The target was nitrogen regulatory protein P-II from Desulfosporosinus, a member of a family of small signalling proteins that regulate nitrogen metabolism. Its site was a largely hydrophobic surface of strands and loops, bordered by a helix carrying charged side chains.

Target sequence: MKKIEAIIRPEKLDDVKEALSKNWINRLTNSYVFGSGKQQGYIKVYRNVEFDAYFIPKMKVEIVVKDEDVEKVVKIITEMSRTGMIGDGKILIATVEDAVGIRTGGSGERGL

The binder was a nanobody (VHH) that began as: EVQLVESGGGLVQAGGSLRLSCVASGITLANDPLAWYRQPPGNERDWVATILEERIAYADSVKGRFTVSRDNAKNTLYLQMNSLEPEDTATYYCWDVPRNIWGQGTLVTVSS

The two are predicted to dock like this:
């Protein structure tokens, strides 16, 4: 099993979710985050104290899939999210040792 | 029904000013991170500014010309746009970040 963690532009979230749903991938979690990188915002806080702030909103999408589905999911997210400009985001792929369903107690793929 | 409604767009000559409003109904904006985005004709939607509590970040292209403010009593987010340039021509959207709710947009056209 792999965990796919994608940081994408917020305006791309609905397109990504729709495309994943059309490919029968409906078990995902999304949350908002504030990102930095080459596309940094500038913040002046009260009394002109300057510090770099990571206030550019991004959406984090988290999906756990079988190993054979990883390439498909990455392709969908990439194609639906890409603009070609700095700030398109990143996808991290990590191994998941086990998953446990809280309601059922099912483990491994049955814990999904 | 939860809605965000932008208003205040229109036609303005270069060097002019406009003040955009985003009025919320069905939710209270007071504690939410909020953002302004814009979509130039035929282009992707771009980040303009974010307000999170007392902190405000701006895209480099608008810094010094645009100002974000919030009036909690009126449940309204504002964007004051000064020294407008033709490159500022776009549909402007407000976005409630944690709720992932976008307004319908208001068109700003800056003529040379």
């Amino acid at each position: 099993m792999k965990k796919i963690e994608a940081i994408i532009r917020p305006e791309k979230l609905d397109d990504v979710k729709e495309a994943l749903s059309k490919n029968w991938i409906n078990r995902l979690t999304n949350s908002y985050v504030f990102g930095s990188g080459k596309q940094q915002g500038y913040i002046k806080v009260y009394r002109n104290v300057e510090f770099d702030a990571y206030f550019i909103p991004k959406m984090k999408v988290e999906i756990v899939v079988k190993d054979e589905d990883v390439e498909k999911v990455v392709k969908i997210i990439t194609e639906m999210s890409r603009t070609g400009m700095i700030g398109d985001g990143k996808i991290l792929i990590a191994t998941v040792e086990d998953a446990v369903g809280i309601r059922t107690g099912g483990s491994g793929e049955r814990g999904l | 029904e939860v809605q965000l409604v932008e208003s205040g767009g229109g036609l303005v000559q270069a060097g002019g000013s406009l003040r955009l409003s985003c009025v919320a109904s069905g939710i209270t904006l007071a504690n939410d991170p909020l953002a302004w985005y814009r979509q130039p004709p035929g282009n992707e939607r771009d980040w303009v500014a974010t307000i999170l509590e007392e902190r405000i970040a701006y895209a480099d292209s608008v810094k010094g010309r645009f100002t974000v403010s919030r009036d909690n009593a009126k449940n309204t987010l504002y964007l004051q746009m000064n020294s407008l340039e033709p490159e500022d021509t776009a549909t402007y959207y407000c976005w409630d970040v944690p709720r992932n709710i976008w307004g319908q947009g208001t068109l700003v056209t800056v003529s040379s």

All structures and binding outcomes described here were predicted by computation, and none was measured. Residues are numbered sequentially along each chain, without an antibody numbering scheme.

In the starting model, the binder's CDR2 gathered around target F55, with binder T50 hydrogen bonding to that residue's backbone. P33 in CDR1 lay against target F34, while W95, V97 and P98 in CDR3 covered target P10, Y32, P57 and M59. The framework also took part, notably through a salt bridge from binder E44 to target K12.

Step 1 combined R55L, A57M and Y58V in CDR2 with P98V in CDR3, and predicted affinity fell. Binder R55 had rested on target F51 and F55, A57 on target F55, and P98 on target Y32, while Y58 had no steady partner. The variant could not be placed reliably on the target, and the loss could not be assigned to any one change. The starting design remained the current lead.

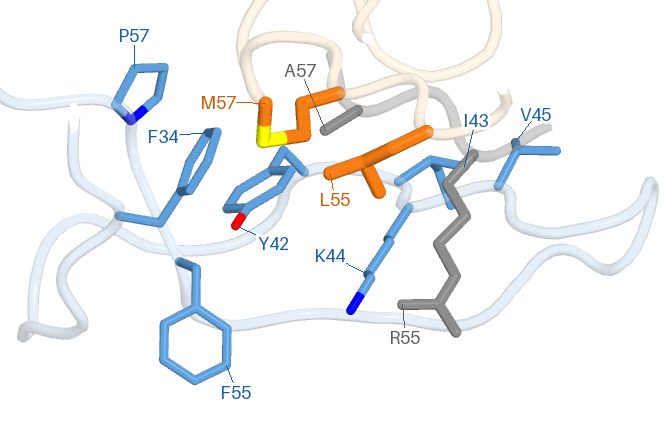
A57M and R55L are shown with old side chains in gray, new ones in orange and target residues, including F34, F55 and P57, in blue. In every panel, a dashed line is a polar contact in that particular model; the description keeps to bonds found in a majority of the models.

Step 2 tried R55K alone, which was predicted to be harmless but brought no gain. Lysine kept the contact with target F55 and gave up the one with F51, suggesting that touching F51 mattered little. The change was not kept.

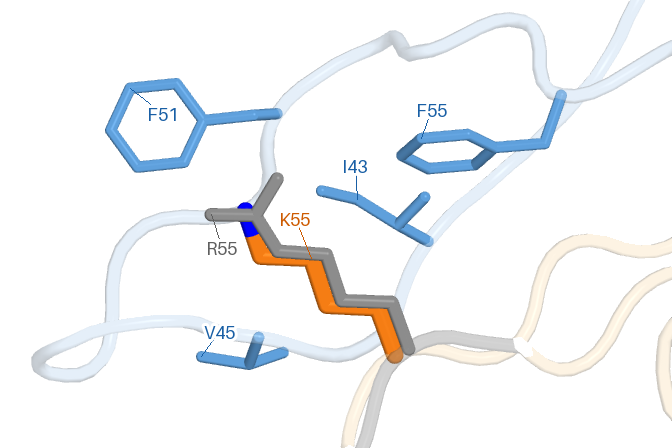
R55K is shown near target I43, V45, F51 and F55.

Step 3, V97D in CDR3, was predicted to weaken binding. Valine had sat against target Y32 and P57, whereas the aspartate variant had no dependable binding position. A likely reason was the cost of taking a charged group out of water and setting it between uncharged rings.

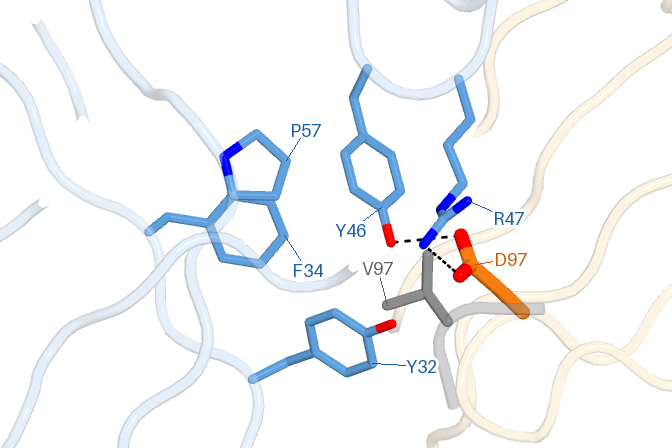
V97D is shown with target residues including Y32, F34 and P57.

In step 4, V97E was strongly disfavored by the calculation. Valine's packing on target Y32 and P57 again gave way to an uncertain placement. Glutamate carries the same charge as aspartate on a longer arm, and the extra reach apparently offered no remedy.

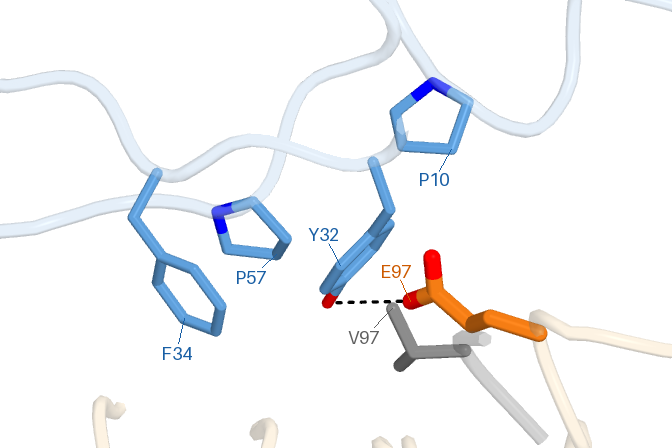
V97E is shown among target P10, Y32, F34 and P57.

Step 5 introduced V97I, and predicted affinity rose. Isoleucine retained the contacts with target Y32 and P57 and also reached F34. Its additional carbon probably filled this hydrophobic patch more completely while preserving valine's branched shape. This design became the current lead.

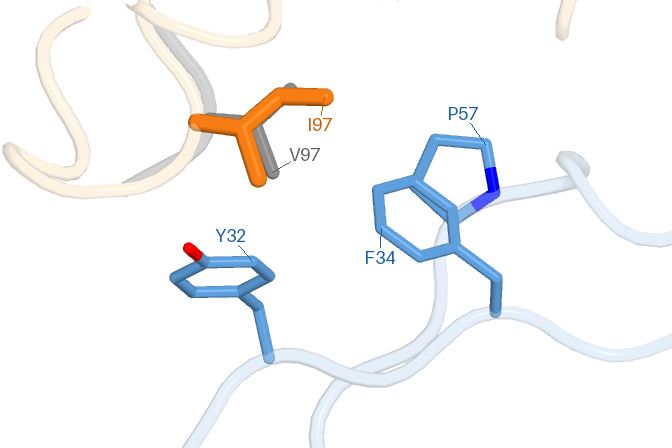
V97I is shown beside target Y32, F34 and P57.

Step 6, W95Y in CDR3, was predicted to be advantageous. Tryptophan had spanned target P10, P57 and M59, and the smaller tyrosine touched only P10. However, binder Y37 now met target P57, and binder N100 met target M59. These neighbors may have compensated for the smaller ring, although the contacts alone did not explain a net gain. Y95 was carried forward alongside I97.

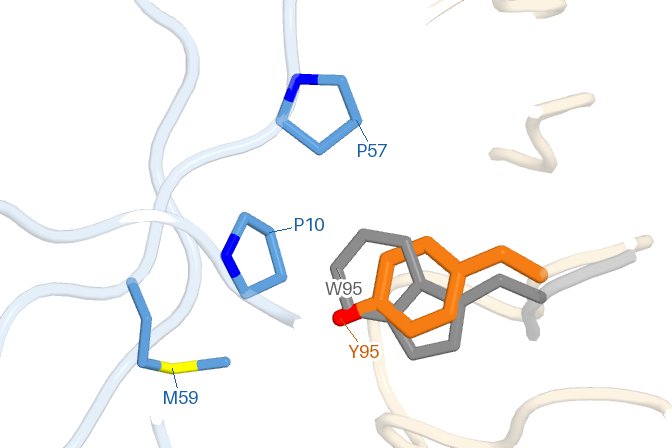
W95Y is shown with target P10, P57 and M59.

With I97R in step 7, predicted affinity fell sharply. Isoleucine had fitted against target Y32, F34 and P57, but no trustworthy arrangement emerged for the arginine variant. Taken with the acidic replacements, this suggested that the patch accommodated charge of either sign poorly.

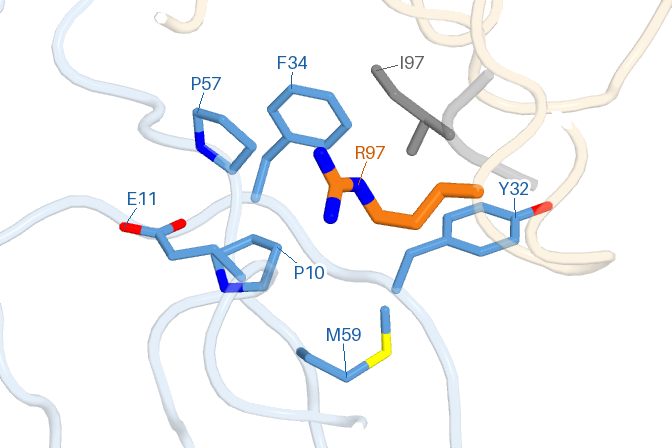
I97R is shown with target residues including Y32, F34, P57 and M59.

Step 8 made the CDR2 change T50W, which was predicted to be very damaging. Like threonine, tryptophan hydrogen bonded to the backbone of target F55, but it packed against F34 and P57 instead of F55. The binder shifted, and its P33, Y37 and L52 lost contact with target F34, P57 and F55, respectively. A new hydrogen bond from binder N100 to target D14 did not rescue it. The large ring probably could not fit without displacing its neighbors.

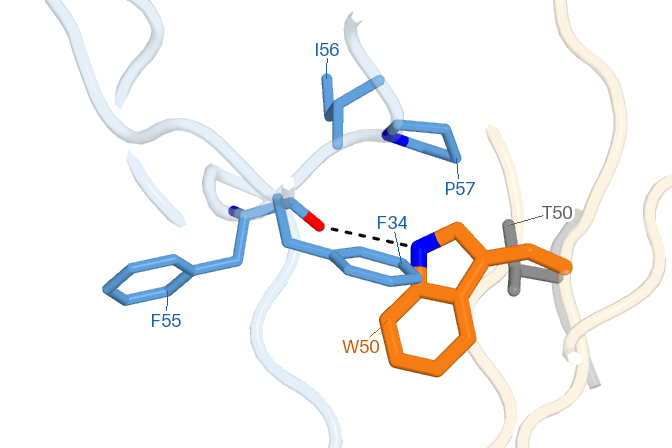
T50W is shown near target F34, F55, I56 and P57.

Step 9 brought together E54G in CDR2 and Y95W, I97M and N100H in CDR3, a combination predicted to strengthen binding. The restored W95 again covered target P10, P57 and M59, and M97 kept isoleucine's partners, target Y32, F34 and P57. Where N100 had touched target M59, H100 lay against L13 and hydrogen bonded to D14 on the target helix. Binder position 54 had no lasting contact before or after.

Elsewhere, binder P33 moved from target F34 to Y32, binder L52 picked up F34, and binder Y37 left target P57. Histidine offers both a flat packing surface and a hydrogen bond donor, which plausibly suited adjacent leucine and aspartate residues, but no single change could be credited. All four entered the current lead.

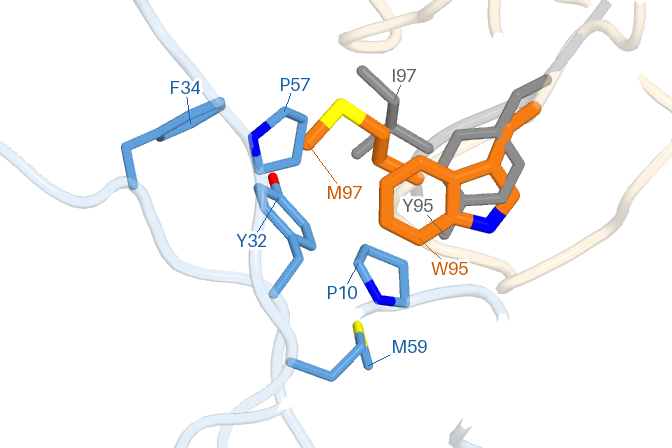
I97M and Y95W are shown with target P10, Y32, F34, P57 and M59.

Step 10, L52I in CDR2, left predicted affinity about level. Isoleucine kept leucine's contact with target F34 and added F55, which binder R55 also reached. The additional contacts brought no evident benefit, and L52 stayed.

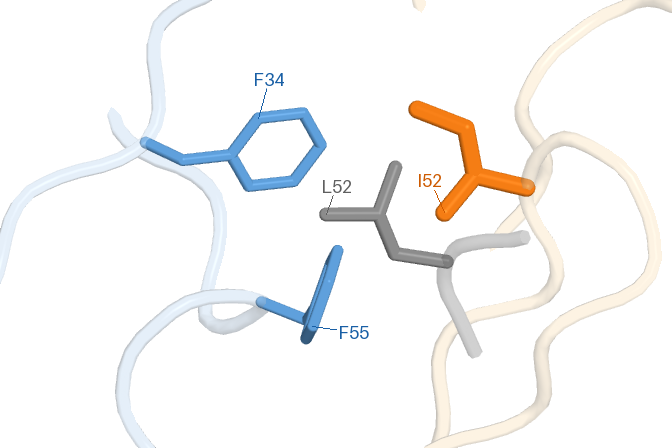
L52I is shown beside target F34 and F55.

In step 11, the set P33A, A57G, M97I and H100N was predicted to be harmful. In a shifted complex, binder A33 only grazed target F34, where proline had rested on Y32. G57 scarcely reached target F55, where alanine had met both Y54 and F55. N100 lost the hydrogen bond to target D14 and only brushed L13, while I97 kept methionine's partners. Thinner packing at several places may have caused the decline, and the set was dropped.

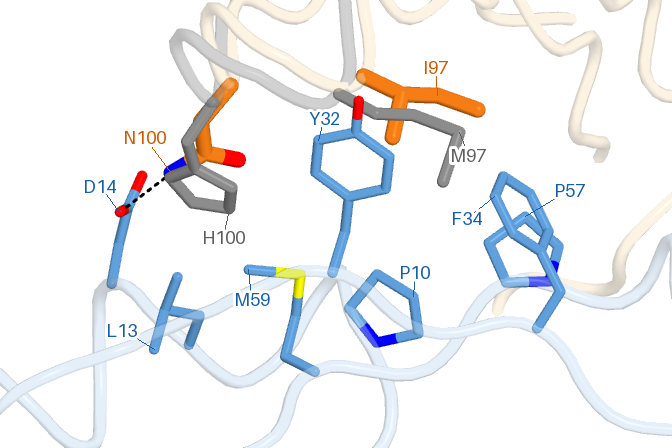
M97I and H100N are shown with target residues including L13, D14, Y32 and F34.

Step 12 joined L52I to A57G, M97I and H100N, and the calculation disfavored the result. Binder I52 touched target F34 and F55, and I97 held the same patch as methionine. However, G57 made only glancing contact with target D52 and F55, as did N100 with target L13 and D14. The binder moved, bringing its R55 onto target F55, taking its P33 off target Y32 and placing its D60 near the like-charged target D52. The changes shared with step 11 were the likely cause, though their effects could not be separated.

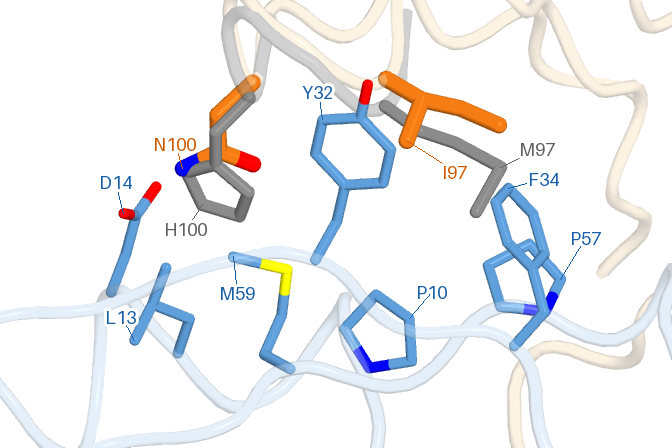
M97I and H100N are shown amid target P10, L13, D14, Y32, F34, P57 and M59.

Step 13, T50I, was predicted to weaken binding greatly. Isoleucine is branched like threonine but lacks its hydroxyl, and it lost both the backbone hydrogen bond and the packing at target F55. It touched target P57 instead, while the complex rearranged and binder W47 lost its hold on that proline. Both threonine's small size and its hydroxyl seemed to matter.

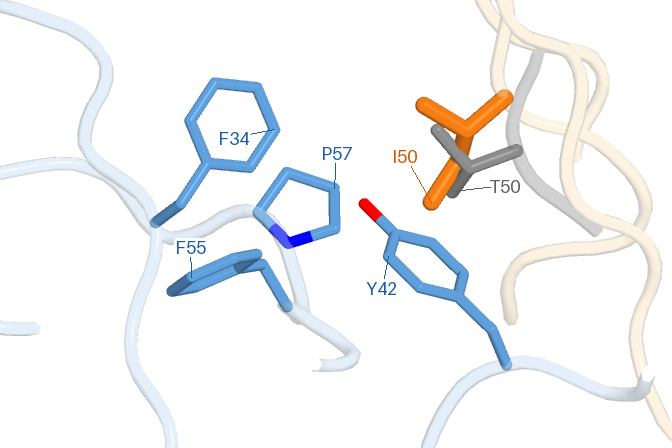
T50I is shown near target F34, Y42, F55 and P57.

Step 14 made the CDR1 change P33G, and predicted affinity fell. Proline had leaned on target Y32, whereas glycine found no stable partner. New contacts from binder R55 to target F55 and from binder A57 to target D52 did not compensate. Removing the ring probably cost packing and may have loosened the loop.

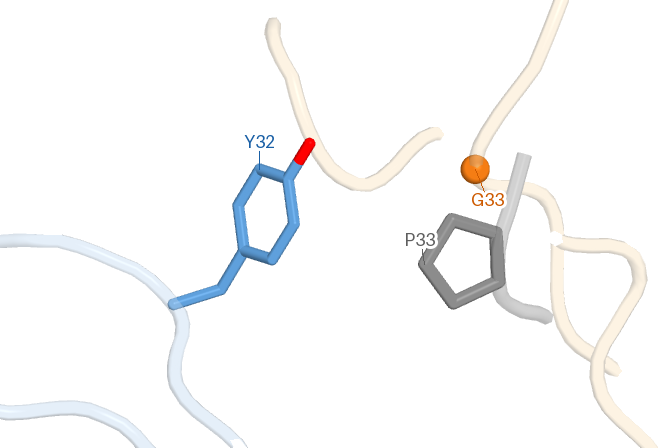
P33G is shown next to target Y32.

P33I, in step 15, was predicted to be highly damaging. Isoleucine met target F34 in place of Y32, while binder R55 gained target F55 and binder M97 gained target V33. These contacts did not account for so large a loss. Since both a smaller and a bulkier residue fared poorly, proline's particular shape or backbone restraint may have been important.

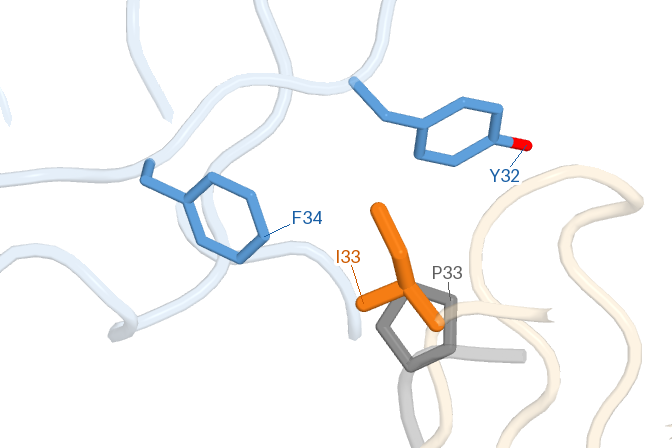
P33I is shown with target Y32 and F34.

Step 16 tested T50F, which was disfavored by the calculation. Phenylalanine settled against target F34 and P57, giving up threonine's hydrogen bond and packing at F55. Every larger residue tried here had lost that packing, even tryptophan with its hydrogen bond, which pointed to a need for a close fit as well as a donor.

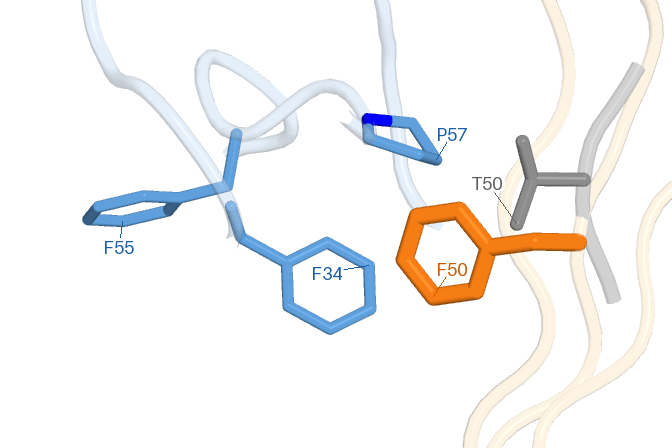
T50F is shown beside target F34, F55 and P57.

Step 17 applied R55K to the current lead, and it was predicted to be tolerated, with essentially no difference in binding. Arginine had touched target F51, and lysine touched F55 instead. As in step 2, either long, positively charged side chain seemed adequate beside this aromatic loop. R55 was retained.

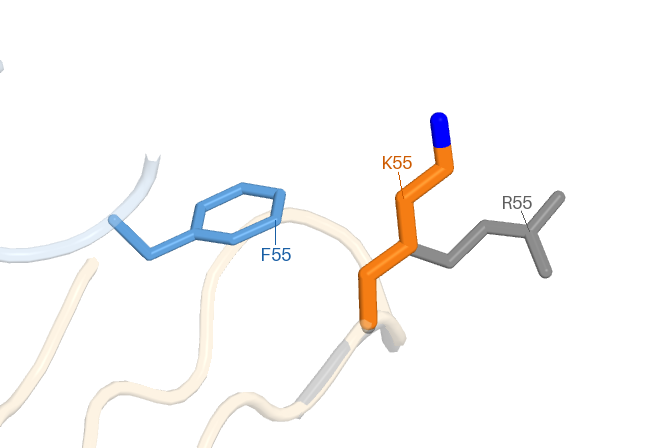
R55K is shown at target F55, with the earlier binder superimposed on the new pose.

In step 18, M97Y sent predicted affinity steeply down. Methionine had nestled against target Y32, F34 and P57, but the tyrosine variant could not be positioned with confidence. A rigid ring with a polar tip was probably a poor fit where aliphatic side chains had been accommodated.

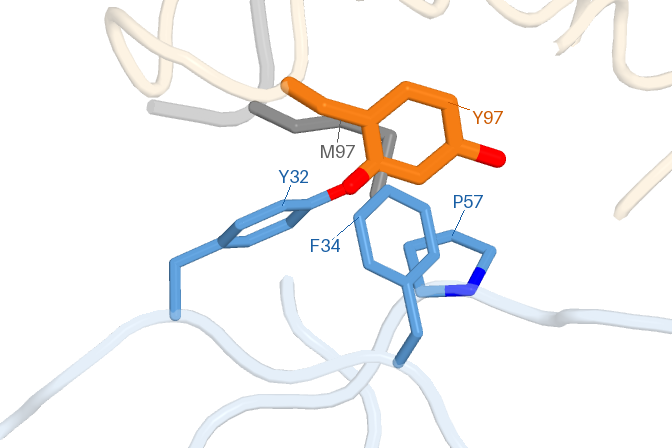
M97Y is shown among target Y32, F34 and P57.

The best design overall came from step 9 and differed from the start by E54G, V97M and N100H. It was predicted to bind far more strongly than the starting design, with moderate confidence in its modelled interface.

Final sequence: EVQLVESGGGLVQAGGSLRLSCVASGITLANDPLAWYRQPPGNERDWVATILEGRIAYADSVKGRFTVSRDNAKNTLYLQMNSLEPEDTATYYCWDMPRHIWGQGTLVTVSS

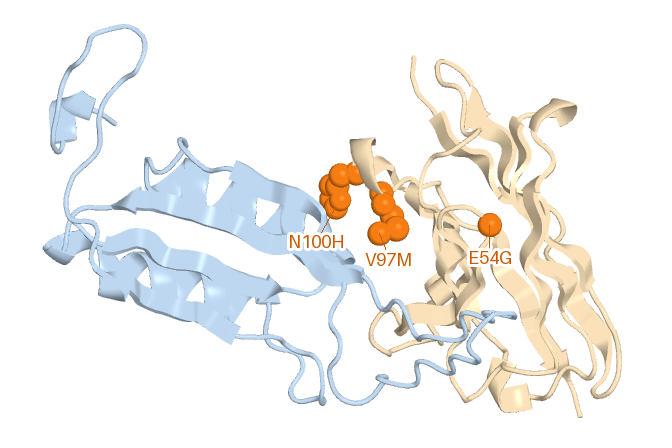
The whole final complex is shown with the target in pale blue, the binder in pale orange and the side chains that differ from the start as orange spheres.

Overall, the predictions favored a binder that covered the target's Y32, F34 and P57 patch with a medium-sized aliphatic side chain at position 97, either isoleucine or methionine. They also favored proline at binder position 33 beside that patch, and a small, hydrogen-bonding threonine at position 50 against target F55. An aromatic residue at binder position 95 covered target P10. Tyrosine did better in the direct comparison, although the best design carried tryptophan. Binder H100 against target L13 and D14, and binder A57 against target Y54 and F55, had support only from combined changes. Framework E44, R45, W47 and W102 also carried the interface but were never varied, while binder positions 52 and 55 accepted conservative replacements. The calculations argued against charge or a bulky tyrosine at 97, larger residues at 50, and replacing the proline at 33.